Mutations in a minibinder against the RCK C-terminal domain of GSU1016

A phenylalanine on a helix marks the site addressed here, which also takes in tyrosines, threonines and arginines on neighboring strands. The target is the RCK C-terminal domain of GSU1016, an uncharacterized transporter from Geobacter sulfurreducens, and the binder is a 68-residue minibinder. Every structure and binding effect described is computed rather than measured.

Target sequence: VSEEEITVDRSEYDYRRIFVSNPRVAGRQLGELNLFENYGATVTRVRRGDDDFLPHDDMVLELGDRVRVVTHRDHMAEVTAFFGD

Starting binder: SQRARLQARELARELASQADQALDEGKISEAEAIRRMAAILEVALVFEDAGTFSRKEMIRQVEEKLRQ

Here is the predicted structure of the unmutated complex.
């Protein structure tokens, strides 16, 4: 019996890589964005060019950064829109 | 307090980043990484709502949640 066939993943959380394409987000410190307060979201990694960075509150995001974000599936579309367009 | 809420958010980010690193290193599956991140965020919400913070207690509650 395959565990994959028996096990049902019921996680309601999503993990997504999102480009910072919103110019109103660029230039702000990660801690200023209130992602947890507003969306229950946290950033787990920031990629800039070929470099990966561990996120911290004083880190200033730039256009073209790729953030890895985890949040509840009900909020992921809002978080994606926050960073984009 | 607001300081306690910020500390809980910071620890949640730290723990979730560790799960992400373990995933990148091939030590856990994506499903397991998401399961860990979910537990971390759910516990962080408890501390956020309470406005209190203890690193030791938050880690303990995450570990307990992962055992369920």
């Amino acid at each position: 019996v395959s565990e994959e066939e028996i096990t049902v993943d019921r996680s309601e959380y999503d993990y997504r890589r999102i480009f910072v394409s919103n110019p109103r987000v660029a230039g702000r410190q990660l801690g200023e964005l209130n992602l947890f307060e507003n969306y229950g979201a946290t950033v787990t990694r920031v990629r800039r060019g070929d470099d990966d960075f561990l996120p911290h509150d004083d880190m200033v995001l730039e256009l073209g950064d790729r953030v890895r974000v985890v949040t509840h599936r009900d909020h992921m579309a809002e978080v994606t829109a926050f960073f984009g367009d | 307090s607001q300081r306690a809420r910020l500390q809980a958010r910071e620890l949640a980010r730290e723990l979730a980043s560790q799960a992400d690193q373990a995933l990148d290193e091939g030590k856990i599956s994506e499903a397991e990484a998401i399961r860990r991140m979910a537990a971390i965020l759910e516990v962080a919400l408890v501390f956020e709502d309470a406005g209190t913070f203890s690193r030791k207690e938050m880690i303990r509650q995450v570990e307990e949640k992962l055992r369920q």

Two binder helices form the starting interface. On helix 1, R9 lies against target F36 and E37, R13 meets the target's P55–D57 loop, and S17 hydrogen-bonds to the backbone of target T44. Binder D20 and D24 pair with target R45 and R68. Helix 2 covers target Y13, Y15, V70 and F36, mostly with nonpolar side chains. Each variant is built from and compared with the working design, the best sequence so far, and all mutations are in the binder.

E42F, on helix 2, appears to compromise predicted binding severely. The glutamate rests against target Y13, whereas the phenylalanine meets target V8 instead, so the new ring does not pair with the tyrosine. Binder R13 also loses contact with target H56, suggesting that the disturbance spreads to helix 1.

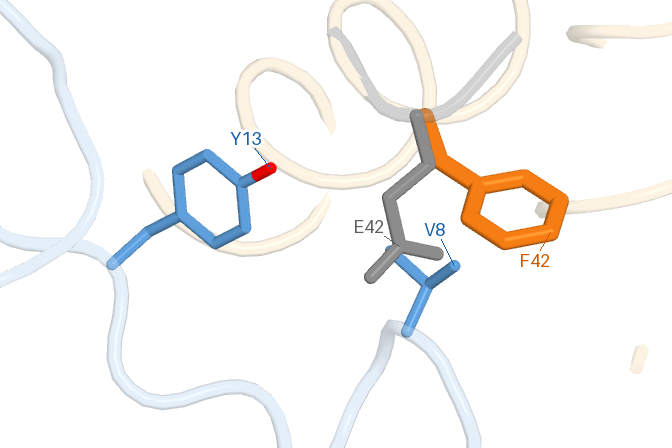
E42F is shown with the old side chain in gray, the new one in orange, and target V8 and Y13 in blue. In every panel, a dashed line is a polar contact in that particular model; the discussion ignores those that don't recur across predictions.

The predicted binding outcome for Q21Y/A31K is a wash. On helix 1, Q21 only grazes target R45, while the tyrosine lies against both R45 and L54. On helix 2, the lysine forms a salt bridge with target D9, where alanine has no steady partner. The added contacts bring no net benefit, and neither mutation is kept.

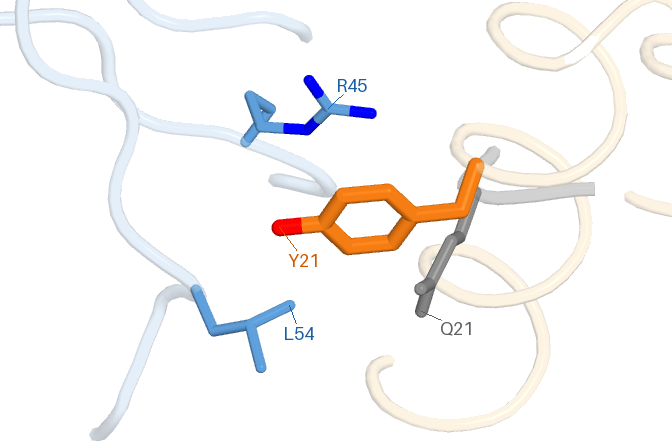
Q21Y is shown beside target R45 and L54.

With S17Q/E42V, affinity is expected to decrease sharply. The longer glutamine bonds to the backbone of target P55 rather than T44, and binder D20 loses its own hydrogen bond to that threonine. The valine still touches target Y13 and adds target R10. Disruption around T44 is a plausible cost, although this pair alone cannot apportion it.

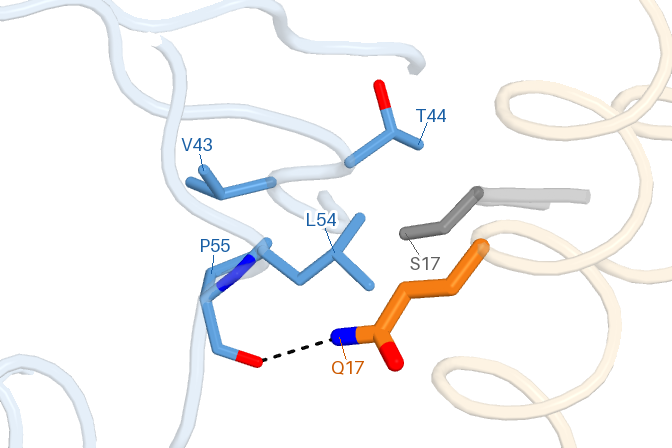
S17Q is shown with target V43, T44, L54 and P55.

The R13W/D20F variant is predicted to engage the target far less strongly than the working design. It removes two charged helix 1 residues, one paired with target D57 and the other with target R45 and R68. With bulky aromatics in their place, the binder cannot be positioned reliably, so the new contacts are unknown.

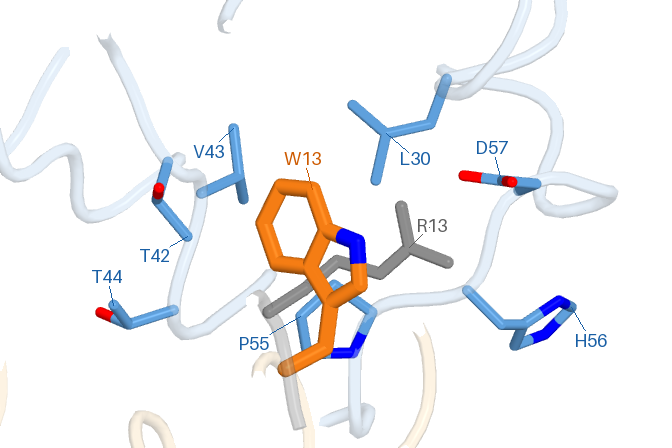
R13W is shown with target residues including P55, H56 and D57.

The computed effect of R13V is to weaken binding greatly. Valine still touches target P55, but lacks arginine's hydrogen bond to that backbone, its contact with H56 and its salt bridge with D57. Binder R9, A44 and E48 also come away from target F36. A short, branched side chain probably reaches too little of the loop to keep the binder seated.

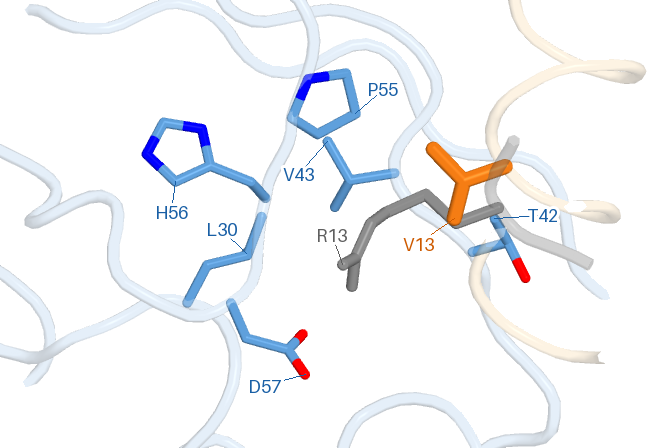
R13V is shown among target L30, T42, V43 and P55–D57.

The D20I variant's modelled engagement fades markedly. Aspartate hydrogen-bonds to target Y15 and T44 and offsets the charges of target R45 and R68. Isoleucine can do neither, and the variant has no dependable placement. A bulky hydrocarbon seems ill suited to this polar patch.

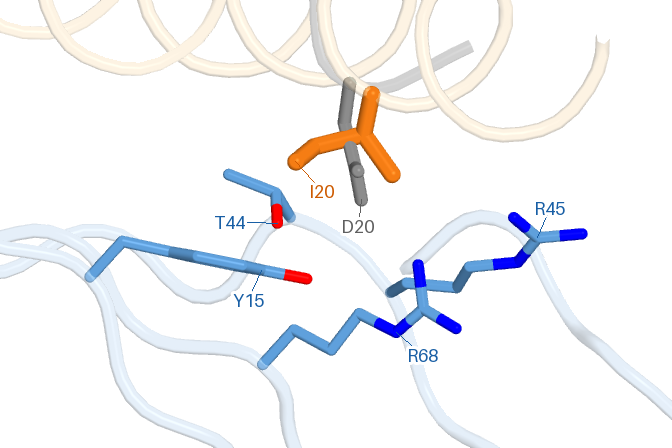
D20I is shown with target Y15, T44, R45 and R68.

D20A/I34L appears to be neutral for predicted binding. Alanine retains only the contact with target T44, while the leucine on helix 2 keeps target Y15 and exchanges target Y13 for target R10 and D14. The aspartate is therefore not indispensable. Alanine may fit where isoleucine cannot, or the leucine may compensate for a loss. The starting sequence remains the working design.

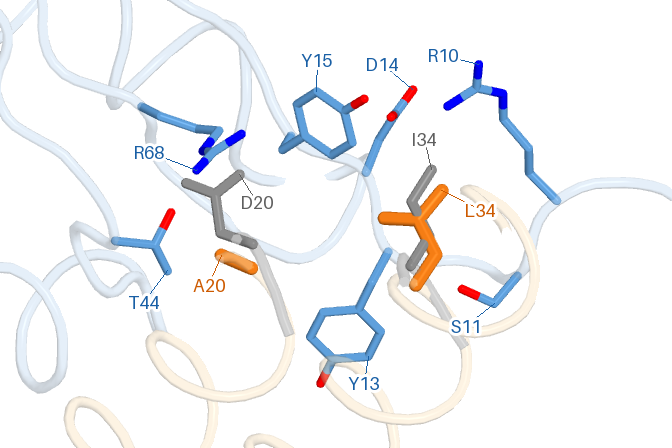
D20A and I34L are shown with target residues including R10, Y13, D14, Y15 and T44.

For E42V alone, the computed binding outcome is a loss. Valine holds on to target Y13 and adds V8, so the contacts do not readily explain the result, though valine is generally less favorable than glutamate in a helix. The loss is smaller than with S17Q/E42V, implying that S17Q adds a cost in that pair.

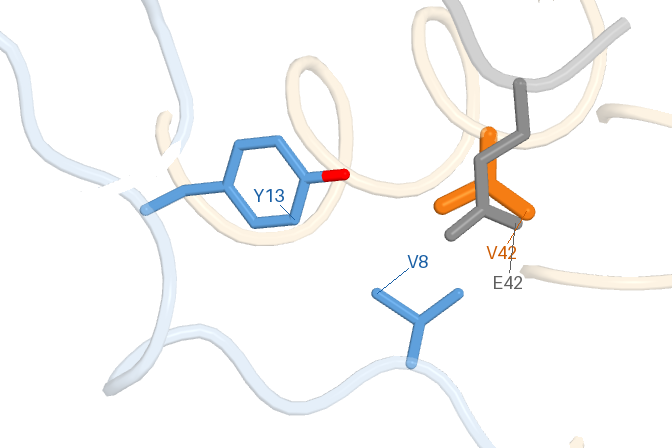
E42V is shown next to target V8 and Y13.

With E48M, on helix 2, affinity is predicted to increase. Glutamate touches only target F36, whereas methionine lies against both F36 and E37. A flexible, uncharged side chain plausibly suits the ring better and avoids placing one acid near another. Binder R9 also gains a hydrogen bond to target N34 and a salt bridge with target D57. E48M enters the working design.

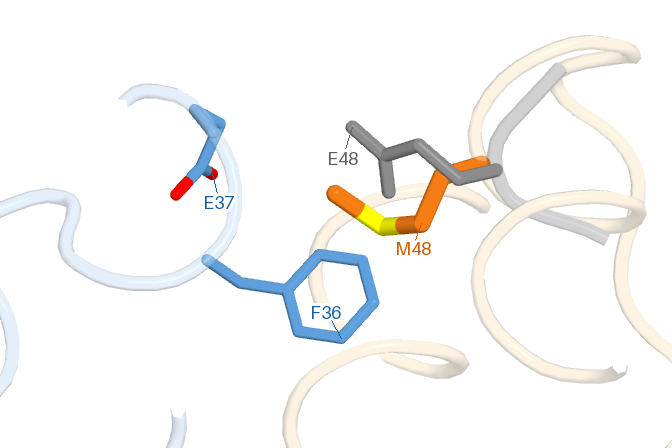
E48M is shown with target F36 and E37.

The R13Y/D20L variant is modelled as binding much less strongly than this new working design. It gives up the arginine that bonds to the backbone of target P55 and the aspartate that engages target T44, R45 and R68. No trustworthy arrangement emerges, as with the other large hydrophobic replacements at binder position 20, though either mutation could contribute.

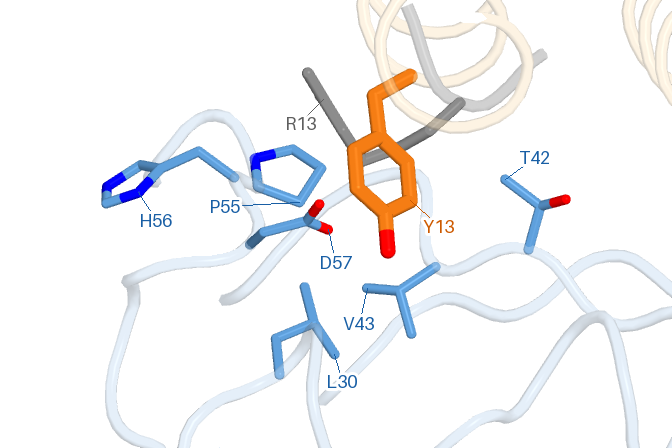
R13Y is shown near target L30, T42, V43 and P55–D57.

R13S/E30Y greatly weakens predicted binding. Serine only brushes target T42, V43 and P55 and makes no bond to the P55 backbone. On helix 2, the tyrosine turns a marginal contact with target Y15 into a firmer one. The result is consistent with a need for length at binder position 13, but the two effects are not separated.

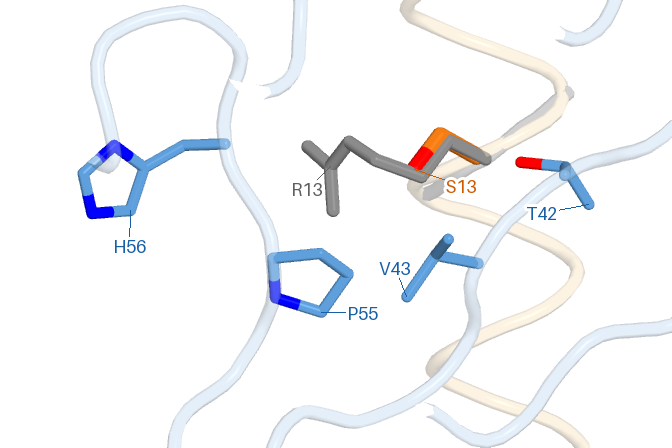
R13S is shown with target T42, V43, P55 and H56.

The R9N/R35Y variant's engagement is expected to fall steeply. In the working design, R9 hydrogen-bonds to target N34 and the G31 backbone, rests on F36, and pairs with E37 and D57. Binder R35, on helix 2, has no lasting contact. Losing R9 is thus the likelier cause, but the variant's position is too uncertain to confirm this.

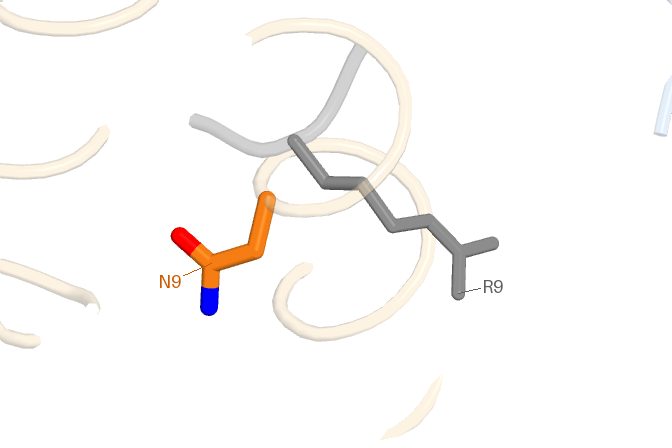
R9N is shown with the old binder laid onto the new pose and no target residue close enough to draw.

R13Q appears to compromise predicted binding only slightly. Glutamine loses the hydrogen bond to the backbone of target P55 but lies against P55 and T42. Its much milder cost compared with valine suggests that reach and flexibility matter more here than positive charge. The working design keeps its arginine.

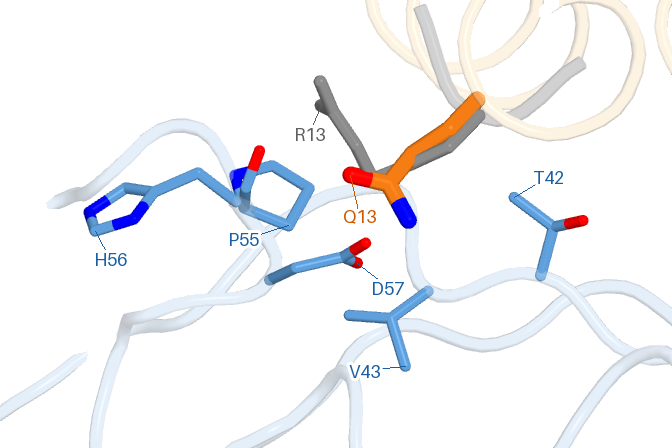
R13Q is shown beside target T42, V43 and P55–D57.

The predicted binding outcome for E10R/M48Y is a gain. On helix 1, a glutamate with no steady partner becomes an arginine that forms a salt bridge with target D57. The tyrosine preserves methionine's contacts with target F36 and E37 and adds a hydrogen bond to E37. Both changes are chemically reasonable, neither is tested alone, and both are carried forward.

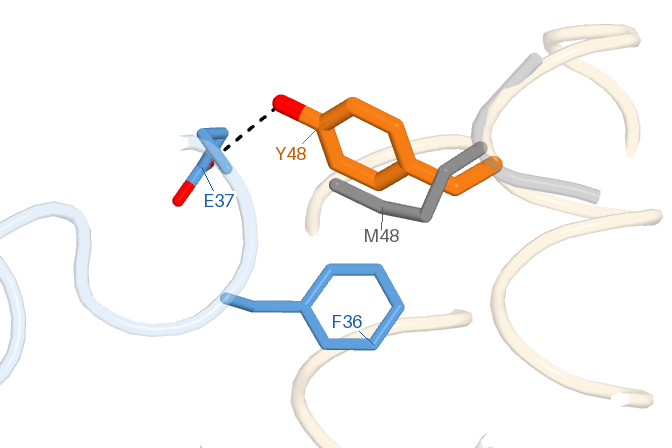
M48Y is shown against target F36 and E37.

With S17Y/Y48V, computed affinity drops substantially. The tyrosine at binder position 17 meets target L54 but forfeits serine's bond to the T44 backbone. Valine keeps target F36 and loses all contact with E37. Each mutation removes a hydrogen bond, so either or both may be responsible.

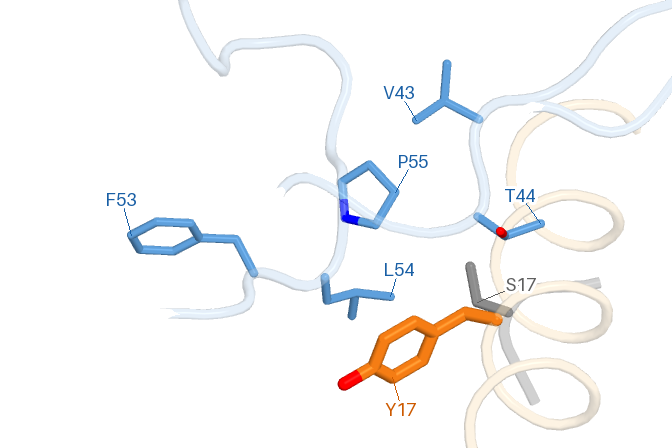
S17Y is shown with target V43, T44, F53, L54 and P55.

The R13N/D20Q variant is predicted to hold the target far less strongly than the working design. Asparagine leaves the target's P55–D57 loop and bonds to T42. Glutamine hydrogen-bonds to target Y15 and T44 but cannot form aspartate's salt bridges with R45 and R68, and binder S17 loses its backbone bond. The new hydrogen bonds apparently fail to cover these losses.

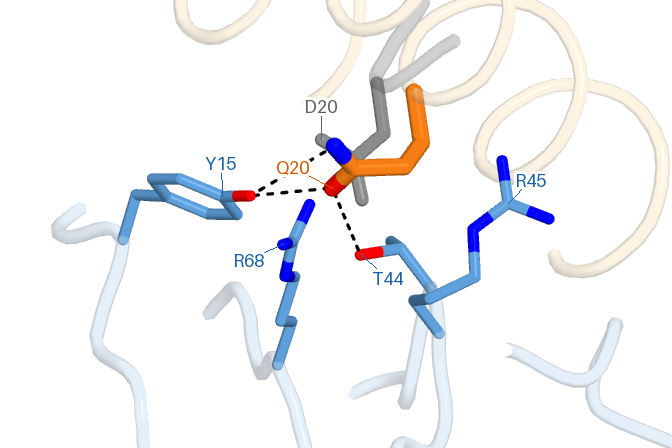
D20Q is shown among target Y15, T44, R45 and R68.

The modelled effect of A16Q, on helix 1, is to weaken binding severely. Alanine sits just within reach of target T42 and T44, and glutamine adds packing and a hydrogen bond at T42. However, binder R9 loses target G31 and its packing against E37, and binder R13 loses target H56. The larger residue may wedge the helix out of place.

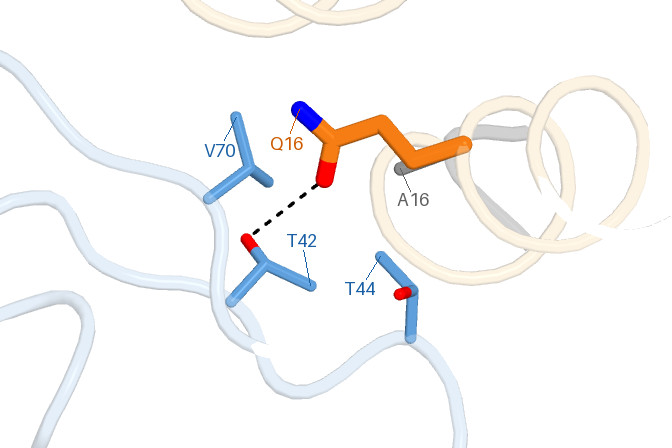
A16Q is shown with target T42, T44 and V70.

The R13M/L45K variant's predicted engagement intensifies. Methionine keeps contact with target P55 and H56 without arginine's hydrogen bond or salt bridge, while binder R9 and R10 pair with target D57. On helix 2, lysine only skims target F36, where leucine makes full contact. A long nonpolar chain may suffice at the loop once other residues balance its charge, but the gain cannot be assigned to one mutation. Both join the working design.

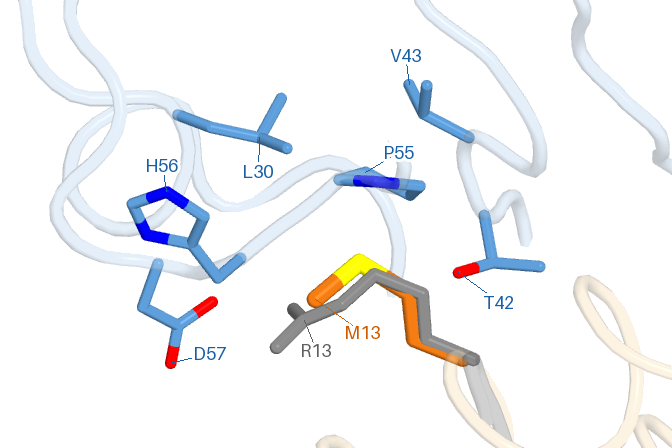
R13M is shown with target L30, T42, V43 and P55–D57.

Q21Y alone appears to leave predicted binding about the same. Glutamine already touches target L54, and tyrosine extends the contact to target R45. Meanwhile, binder D20 loses its hydrogen bond to target T44, and binder D24 approaches the like-charged target D52. These changes may cancel, and the mutation is not kept.

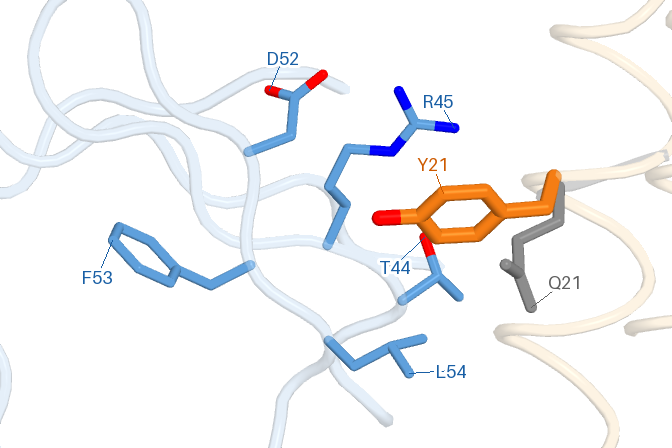
Q21Y is shown near target T44, R45, D52, F53 and L54.

The best design overall carries E10R/R13M/L45K/E48Y relative to the start and is predicted to bind far better, with a confidently modelled interface.

Final binder: SQRARLQARRLAMELASQADQALDEGKISEAEAIRRMAAILEVAKVFYDAGTFSRKEMIRQVEEKLRQ

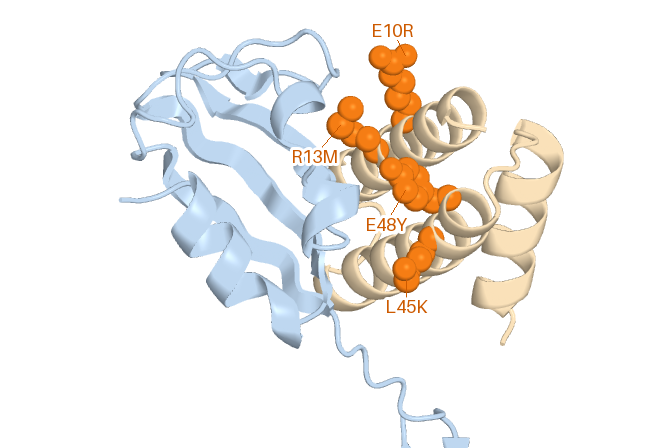
The final complex is shown with the target in pale blue, the binder in pale orange, and side chains that differ from the start as orange spheres.

The predictions favor a helix 1 that complements the target's charges, with arginines at binder positions 9 and 10 for the E37 and D57 region, and aspartates at 20 and 24 for target R45 and R68. Between them, binder position 13 does best with a long, flexible side chain against target P55 and H56. Small residues suit positions 16 and 17, where serine at 17 bonds to the backbone of target T44. On helix 2, binder I34, M37, A38 and L41 supply a nonpolar face for target Y13, Y15 and V70. Glutamate is preferred at binder position 42, and a sizable uncharged residue, methionine or tyrosine, at 48 beside target F36 and E37.

The predictions disfavor short side chains at binder position 13, bulk at 16 or 17, large hydrophobic residues at 20, and phenylalanine or valine at 42, although several of these preferences rest on paired mutations. They also favor preserving the existing network over adding contacts for their own sake, since new contacts at binder positions 21 and 31 bring no computed gain and those at 16 accompany a large loss.